Client: The site I have in mind has a lone phenylalanine, on a strand beside a helix rich in isoleucine. The target is the Replication-relaxation protein from Clostridium, possibly just one domain of it.

Target: MILSERDWNFLKDLYFVKILNTKRICRLYNSQKYCYVRLKLLKDNNYIKILYKLPNKENVFTLDKEGYKILGYKPIKINASPQKLLALADFYFYEKRLDPFIKFDNKYYFSYGNRKYILKIDILLKTNTWIFVIIDNEHLEEQLKKIELYYKSKQYRNLFDNFPAIVVVSSNIEKIIKNKLSNFQLLDYEKVKKWNYSYNTKKSNKYYI

Starting minibinder: MRFVIRVSISEAVAVIKALLKEIRKYDDDTRLNIFFQDDEIILSVENFPERVLRRILRRHGVKGFRVER

This is the structural model for those sequences.
């Protein structure tokens, strides 16, 4: 099987975001018919596999053994909900068109007040500065409190010259304002979710973080 | 150009929702920053049309904003 440039981009991106459903993949290929042809070929040749189906019966794909082999990567374990992973994927494609450094699943170990903490950050992003990106969830208040402790500990200085900016990706304004815990930039998830990215789109200068 | 708006907690939700409704119409680099200071919320809006901001603030009874930079 001969891989197209879009196939290579799709396999690489699928490694980072772990899963994609059919609708998101078809948007990336910018053609439903072409997408279905490529998905069948990639699946039949063990580059991708169906991991499970969504409640609406739509297929969710992940890398298979030939996909990992051709990319030169080790197989990954998938431990998060599809809702969380697809939101992370939406943010990844929203930001990827700017070609920034993006790292998933970050852990920062630190001490404050004779206690030890682990700060978990969904996405570490580098643009002109370091950015902690948090996808809204039921533990947002605890995360923001822990970020404040990390700042106060000054142990961020081992990794960052300046404390990272904080971006919260959410559409739940009442929850965010009610908690009033930290200063941050709000990124509207409705805008992120509706972003129309495809592999045919080369460059956009429409926004920065 | 940055617009700085002081609102109460009761005003903030409605104002932010109105801002997001307009931000969703544009494919630009509008930035909305939220600061908590004492009993107020300070909104900082970058890359957003001043005319639209004035309309939103007037509709919600917010008296004004500062311009910075």
């Amino acid at each position: 099987m001969i891989l197209s440039e879009r196939d290579w981009n799709f396999l690489k991106d699928l490694y980072f975001v772990k899963i994609l459903n059919t609708k998101r993949i078809c948007r990336l290929y910018n053609s439903q018919k072409y997408c279905y042809v490529r998905l069948k070929l990639l699946k039949d040749n063990n580059y991708i596999k169906i991991l499970y189906k969504l409640p609406n019966k739509e297929n969710v794909f992940t890398l298979d053994k030939e996909g990992y082999k051709i990319l030169g990567y080790k197989p990954i374990k998938i431990n998060a909900s599809p809702q969380k992973l697809l939101a992370l994927a939406d943010f990844y494609f929203y930001e990827k068109r700017l070609d920034p450094f993006i790292k998933f699943d970050n852990k920062y170990y630190f001490s404050y007040g004779n206690r030890k903490y682990i700060l978990k950050i969904d996405i570490l992003l580098k643009t002109n500065t370091w950015i902690f990106v948090i996808i809204d969830n039921e533990h947002l208040e605890e995360q923001l409190k822990k970020i404040e402790l990390y700042y106060k500990s000054k142990q961020y200085r081992n990794l960052f010259d300046n404390f990272p900016a904080i971006v919260v990706v959410s559409s739940n304004i009442e929850k965010i304002i009610k908690n009033k815990l930290s200063n941050f930039q709000l990124l509207d998830y409705e805008k992120v979710k509706k972003w129309n990215y495809s592999y045919n789109t080369k460059k956009s200068n429409k926004y920065y973080i | 150009m940055r617009f700085v708006i002081r609102v109460s907690i009761s005003e903030a939700v409605a104002v932010i929702k109105a801002l997001l409704k307009e931000i969703r119409k544009y494919d630009d680099d509008t930035r909305l920053n939220i600061f908590f200071q004492d009993d107020e919320i300070i909104l900082s809006v970058e890359n957003f049309p001043e005319r639209v901001l004035r309309r939103i603030l007037r509709r919600h009874g917010v008296k004004g904003f500062r311009v910075e930079r």

Consultant: That is the target's F184. The binder's second strand pairs with the backbone of F184 and L186, while its first helix lies against the target's I173, E174 and I177. Every structure here is predicted, and every verdict on binding is computed from those structures, not measured.

Client: Each round is compared with the parent, the best design so far. How does the binder fare with I16F/D27S/R31V?

Consultant: I16 rests against the target's I173 and I177, D27 touches W195, and R31 grazes Q185. The variant underperforms badly in silico, with no reliable placement on the target. Phenylalanine may crowd the isoleucines, but the three substitutions cannot be separated.

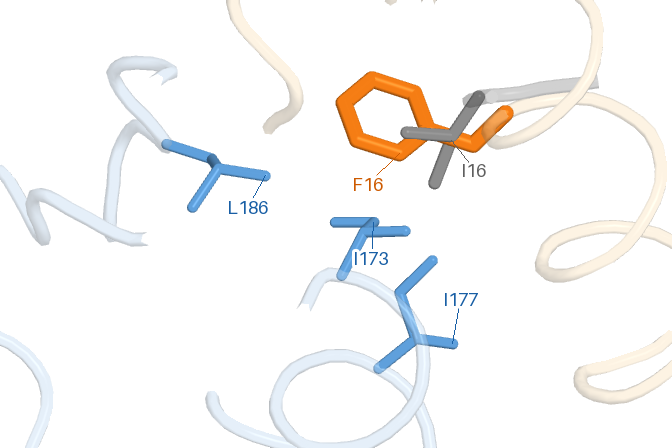
I16F beside target I173, I177 and L186, with the old side chain gray, the new one orange and target residues blue. These views use one predicted model apiece and draw its polar contacts as dashes; the discussion ignores those that don't recur across predictions.

Client: What about F35Y, on the pairing strand?

Consultant: F35 lies against the target's N183. By the model, the tyrosine version is far less likely to bind, and its position becomes uncertain. The contacts don't explain why an added hydroxyl costs so much.

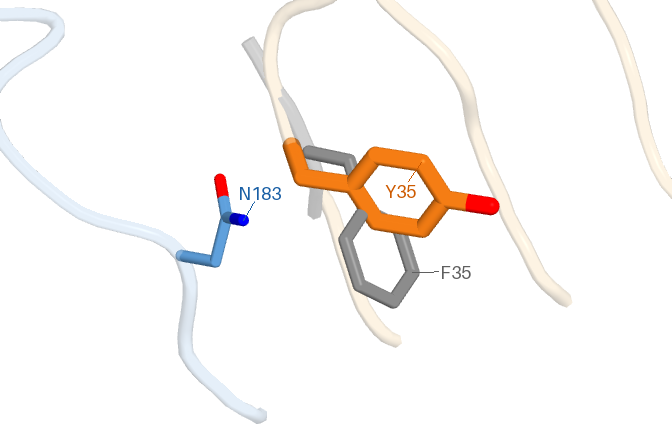
F35Y near target N183, laid onto the parent's pose.

Client: And D27P/D28Y/D29P, in the binder's loop?

Consultant: D27 touches the target's W195, D28 makes a backbone hydrogen bond with K191, and D29 has no lasting partner. This design falls far below the parent in silico, without a dependable docking. Prolines restrict the backbone and three negative charges disappear, so either shape or charge could be responsible.

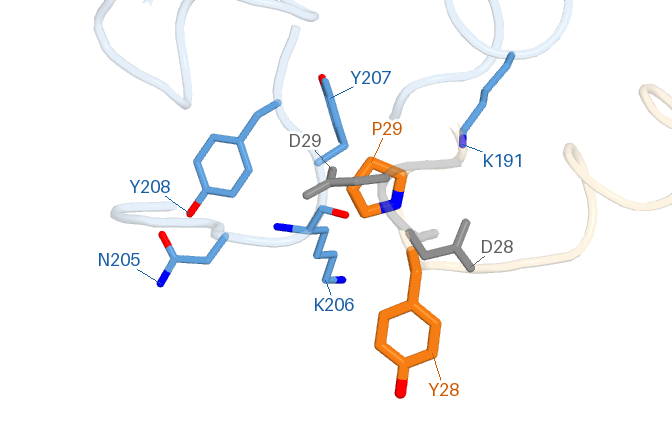
D28Y and D29P laid onto the parent's pose, near target K191 and N205 through Y208.

Client: Suppose the helix takes I9K.

Consultant: I9 leans on the target's K180. The substitution outperforms the parent in silico and is carried forward. K9 only brushes I177 and K180, while binder A12 now meets I177 and R24 stops resting on D188. Perhaps a flexible, polar residue suits this edge and lets the helix settle differently.

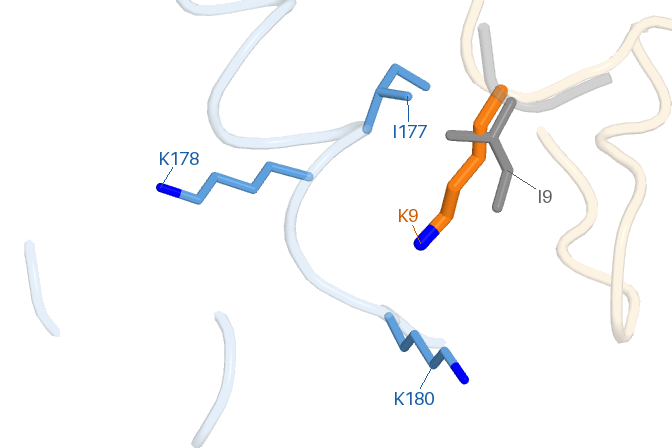
I9K with target I177, K178 and K180.

Client: What does I16M do?

Consultant: I16 sits against the target's I173 and I177. With methionine, binding is less likely by the model. Both contacts persist, and binder R31 trades Q185 for a salt bridge with E95. An unbranched, flexible chain may fit these isoleucines less snugly.

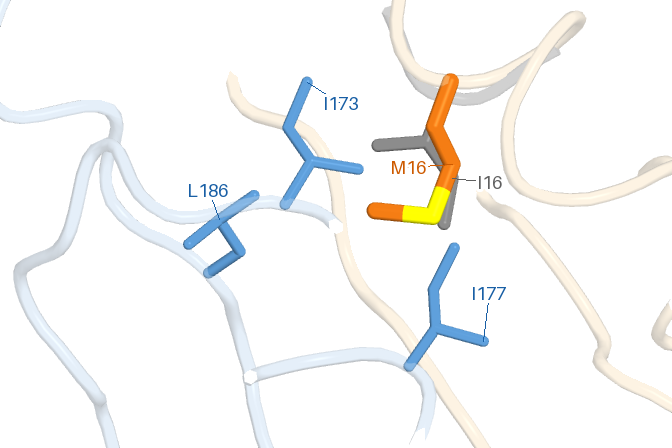
I16M beside target I173, I177 and L186.

Client: How about I23V/I34R/F35Y?

Consultant: I23 skims the target's K191, and F35 touches N183. I34 pairs with the F184 backbone and nestles against F184 and L186. The combination underperforms by a wide margin in silico and finds no convincing orientation. Arginine probably suits that nonpolar patch poorly, but F35Y alone already produces such a loss.

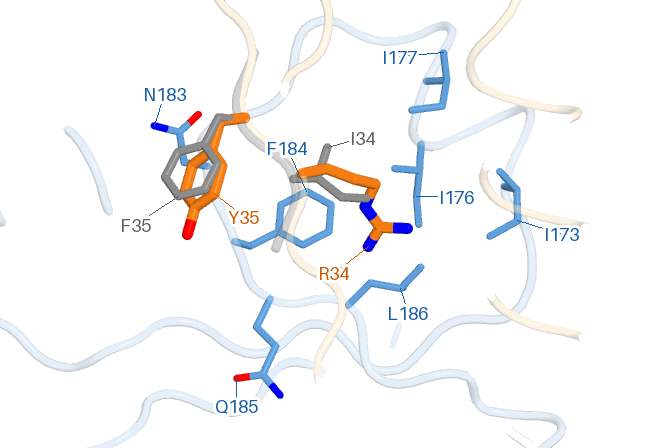
I34R and F35Y laid onto the parent's pose, near target I173, I176, I177 and N183 through L186.

Client: And K17I?

Consultant: K17 forms a salt bridge with the target's E174. The model makes this variant much less likely to bind and cannot place it with confidence. Isoleucine offers the glutamate no countercharge, which suggests that the ion pair helps anchor the helix.

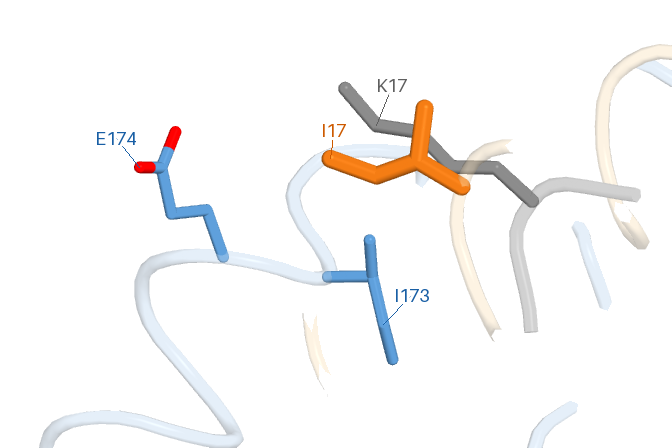
K17I with target I173 and E174.

Client: What happens with D28E?

Consultant: In this parent, D28 has both a backbone hydrogen bond and a salt bridge to the target's K191. The two designs come out about level in silico, so the parent stays. E28 keeps the hydrogen bond but loses the salt bridge, which therefore seems dispensable.

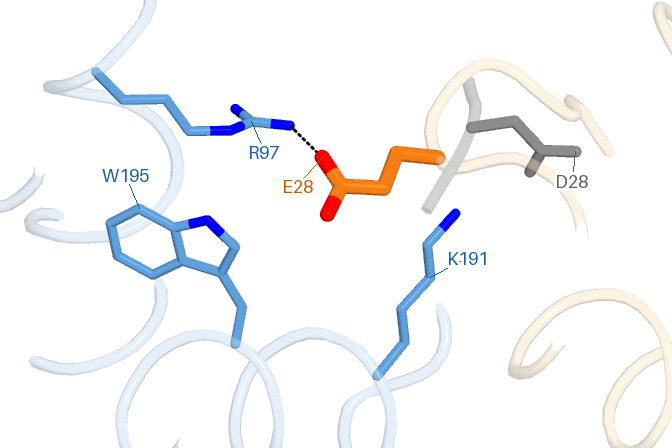
D28E among target R97, K191 and W195.

Client: Back on the helix, what of V13L?

Consultant: V13 fits against the target's E174 and I177. Leucine underperforms in silico. It touches I173 and E174 instead, and although binder R24 regains its packing on D188, F36 loses I177. The longer side chain may disturb the fit around I177.

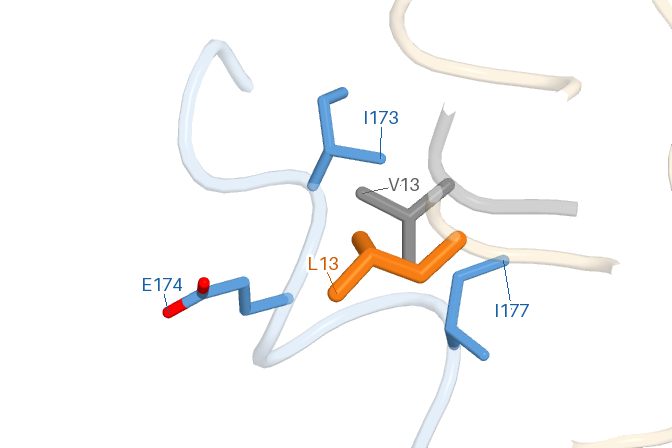
V13L with target I173, E174 and I177.

Client: And L20H?

Consultant: L20 spans the target's I173, L186 and D188. Binding becomes far less likely by the model, and no trustworthy complex emerges. A polar ring is probably a poor cover for the greasy surface of I173 and L186.

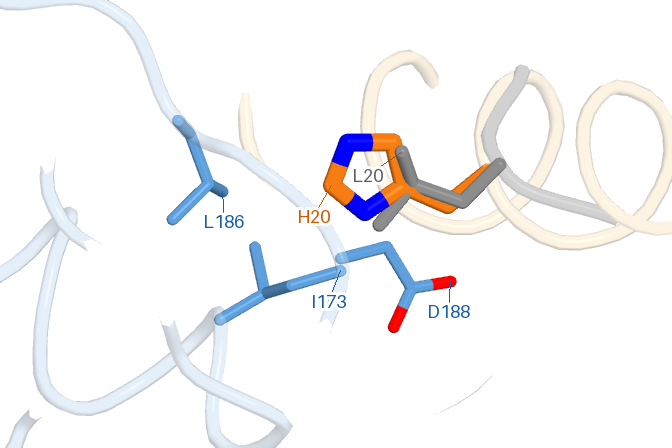
L20H against target I173, L186 and D188.

Client: What about I34L?

Consultant: I34 pairs with the target's F184 backbone, and its side chain meets F184 and L186. Leucine outperforms it in silico, giving a new parent. L34 keeps the pairing and the F184 contact but leaves L186, while binder R24 rests on D188 again. Branching farther from the backbone may fit F184 better, though the contacts alone don't explain the gain.

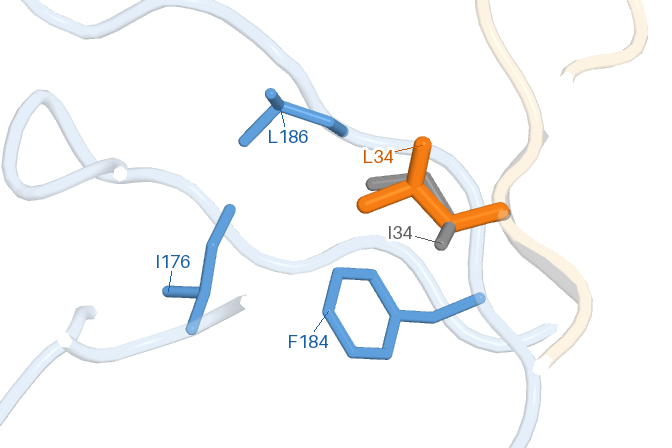
I34L near target I176, F184 and L186.

Client: How does D27N/D29N/F36Y compare?

Consultant: D27 now touches the target's K206, and D29 remains free. F36 lies on I177 and F184, with a backbone hydrogen bond to N183. In silico, the variant underperforms heavily. N27 just reaches K191, N29 stays unpartnered, and binder R24 loses its packing on D188. Y36 keeps F184 and N183 but leaves I177 for I176 and L181, hydrogen bonding to the I176 backbone. Either the shifted ring or the lost charges could outweigh that new bond.

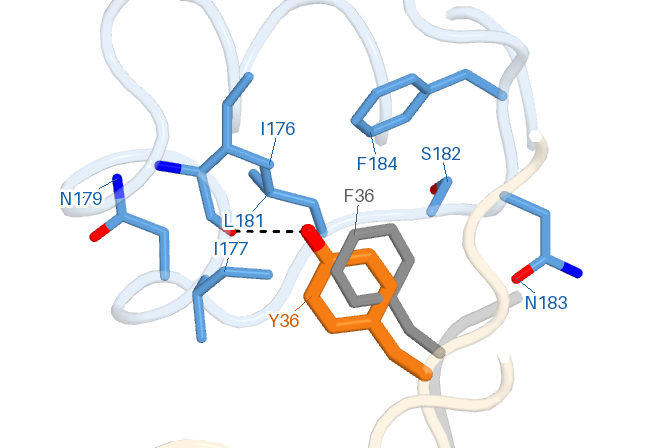
F36Y among target I176, I177, N179 and L181 through F184.

Client: And R24E/Y26N/F35M?

Consultant: R24 lies along the target's D188 and E190, forming a salt bridge with D188. Y26 grazes K191, and F35 touches N183. This set is less likely to bind, by the model. E24 pairs with K194 instead, N26 has no steady partner, and M35 keeps N183. Reversing the charge beside two acidic residues is a plausible cause, but it isn't isolated.

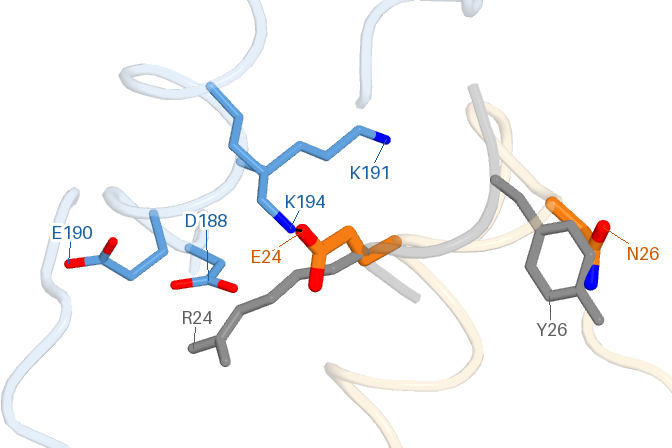
R24E and Y26N with target D188, E190, K191 and K194.

Client: What comes of L20M/D29N/L32Q?

Consultant: L20 touches the target's I173 and D188, D29 has no regular contact, and L32 pairs with the L186 backbone. The result is a steep underperformance in silico, with the binder's placement unresolved. Glutamine can still make backbone bonds, but replacing leucine might unsettle the strand. The other substitutions may contribute too.

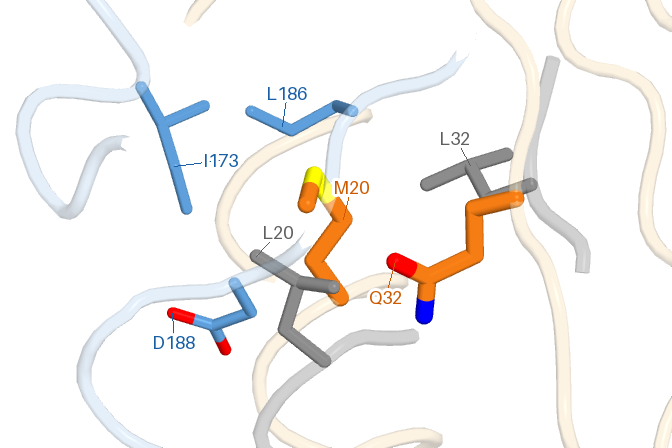
L20M and L32Q near target I173, L186 and D188.

Client: What about I16L?

Consultant: I16 still rests on the target's I173 and I177. By the model, leucine makes binding more likely, and this becomes the parent. It keeps both contacts, and binder L34 now reaches L186. Since methionine has the same partners yet underperforms, shape seems decisive. Leucine is compact and branched, and generally suits helices better than isoleucine.

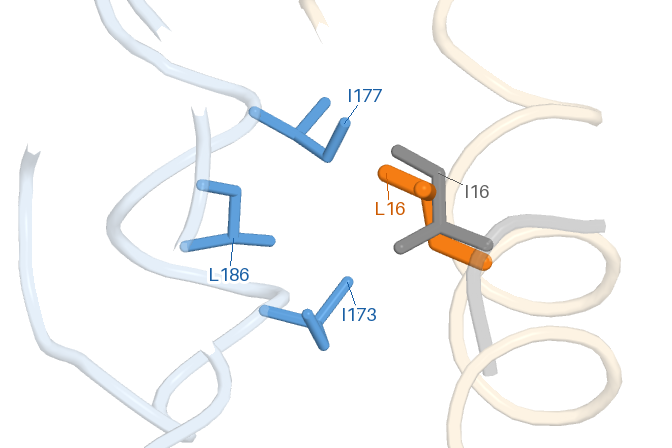
I16L beside target I173, I177 and L186.

Client: And L20F/Y26L/L32I?

Consultant: L20 meets the target's I173 and D188, Y26 brushes K191, and L32 pairs with L186. Together the substitutions outperform the parent in silico and are kept. F20 covers L186 as well as I173 and D188, L26 makes a backbone hydrogen bond with K191, and I32 preserves the pairing. Binder R24 loses its packing on D188 and a backbone hydrogen bond with K194. A broad nonpolar ring may fill the spot where histidine fares poorly, but no substitution earns the credit alone.

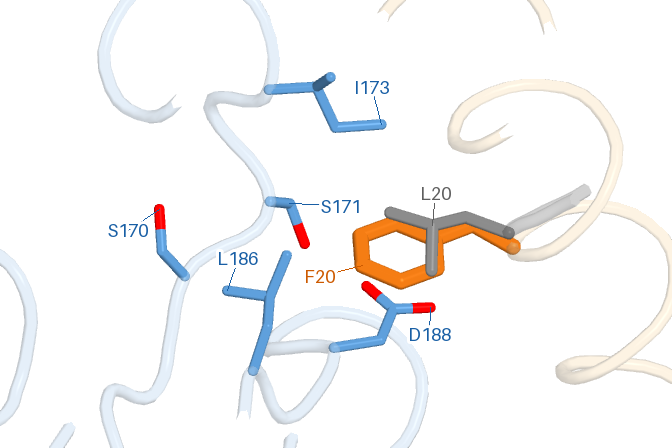
L20F with target S170, S171, I173, L186 and D188.

Client: Which design is best overall?

Consultant: That one, carrying I9K/I16L/L20F/Y26L/L32I/I34L. It far outperforms the start in silico, and its interface is predicted with confidence.

Final sequence: MRFVIRVSKSEAVAVLKALFKEIRKLDDDTRINLFFQDDEIILSVENFPERVLRRILRRHGVKGFRVER

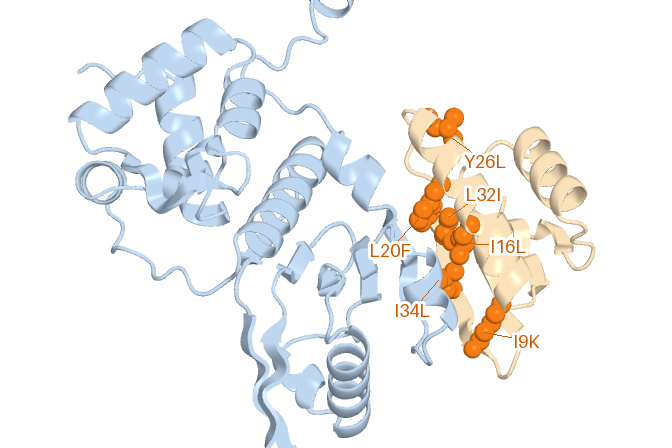
The final complex, with the target pale blue, the binder pale orange and side chains that differ from the start as orange spheres.

Client: So what does this target want from a binder?

Consultant: The predictions favor a nonpolar helix face over the target's I173 and I177, with small A12 and V13, leucine at 16, and a hydrophobic residue such as phenylalanine at 20 reaching L186. Lysine suits position 9 at the edge. Alongside, they favor a strand whose positions 32 and 34 pair with target L186 and F184, with leucine at 34 and the phenylalanines at 35 and 36 retained.

Around that core, the favored design matches charges: binder K17 with target E174, R24 with D188, and D29 with R97. Of these, only K17 is tested alone. Binder positions 26 and 28 make backbone hydrogen bonds with K191, and 28 accepts either acidic residue.

The predictions argue against leucine at 13, methionine at 16, losing the charge at 17, histidine at 20 and tyrosine at 35. Loop prolines, an acid at 24, polar residues at 32 or 34 and tyrosine at 36 also look unfavorable, though only on the evidence of combined substitutions.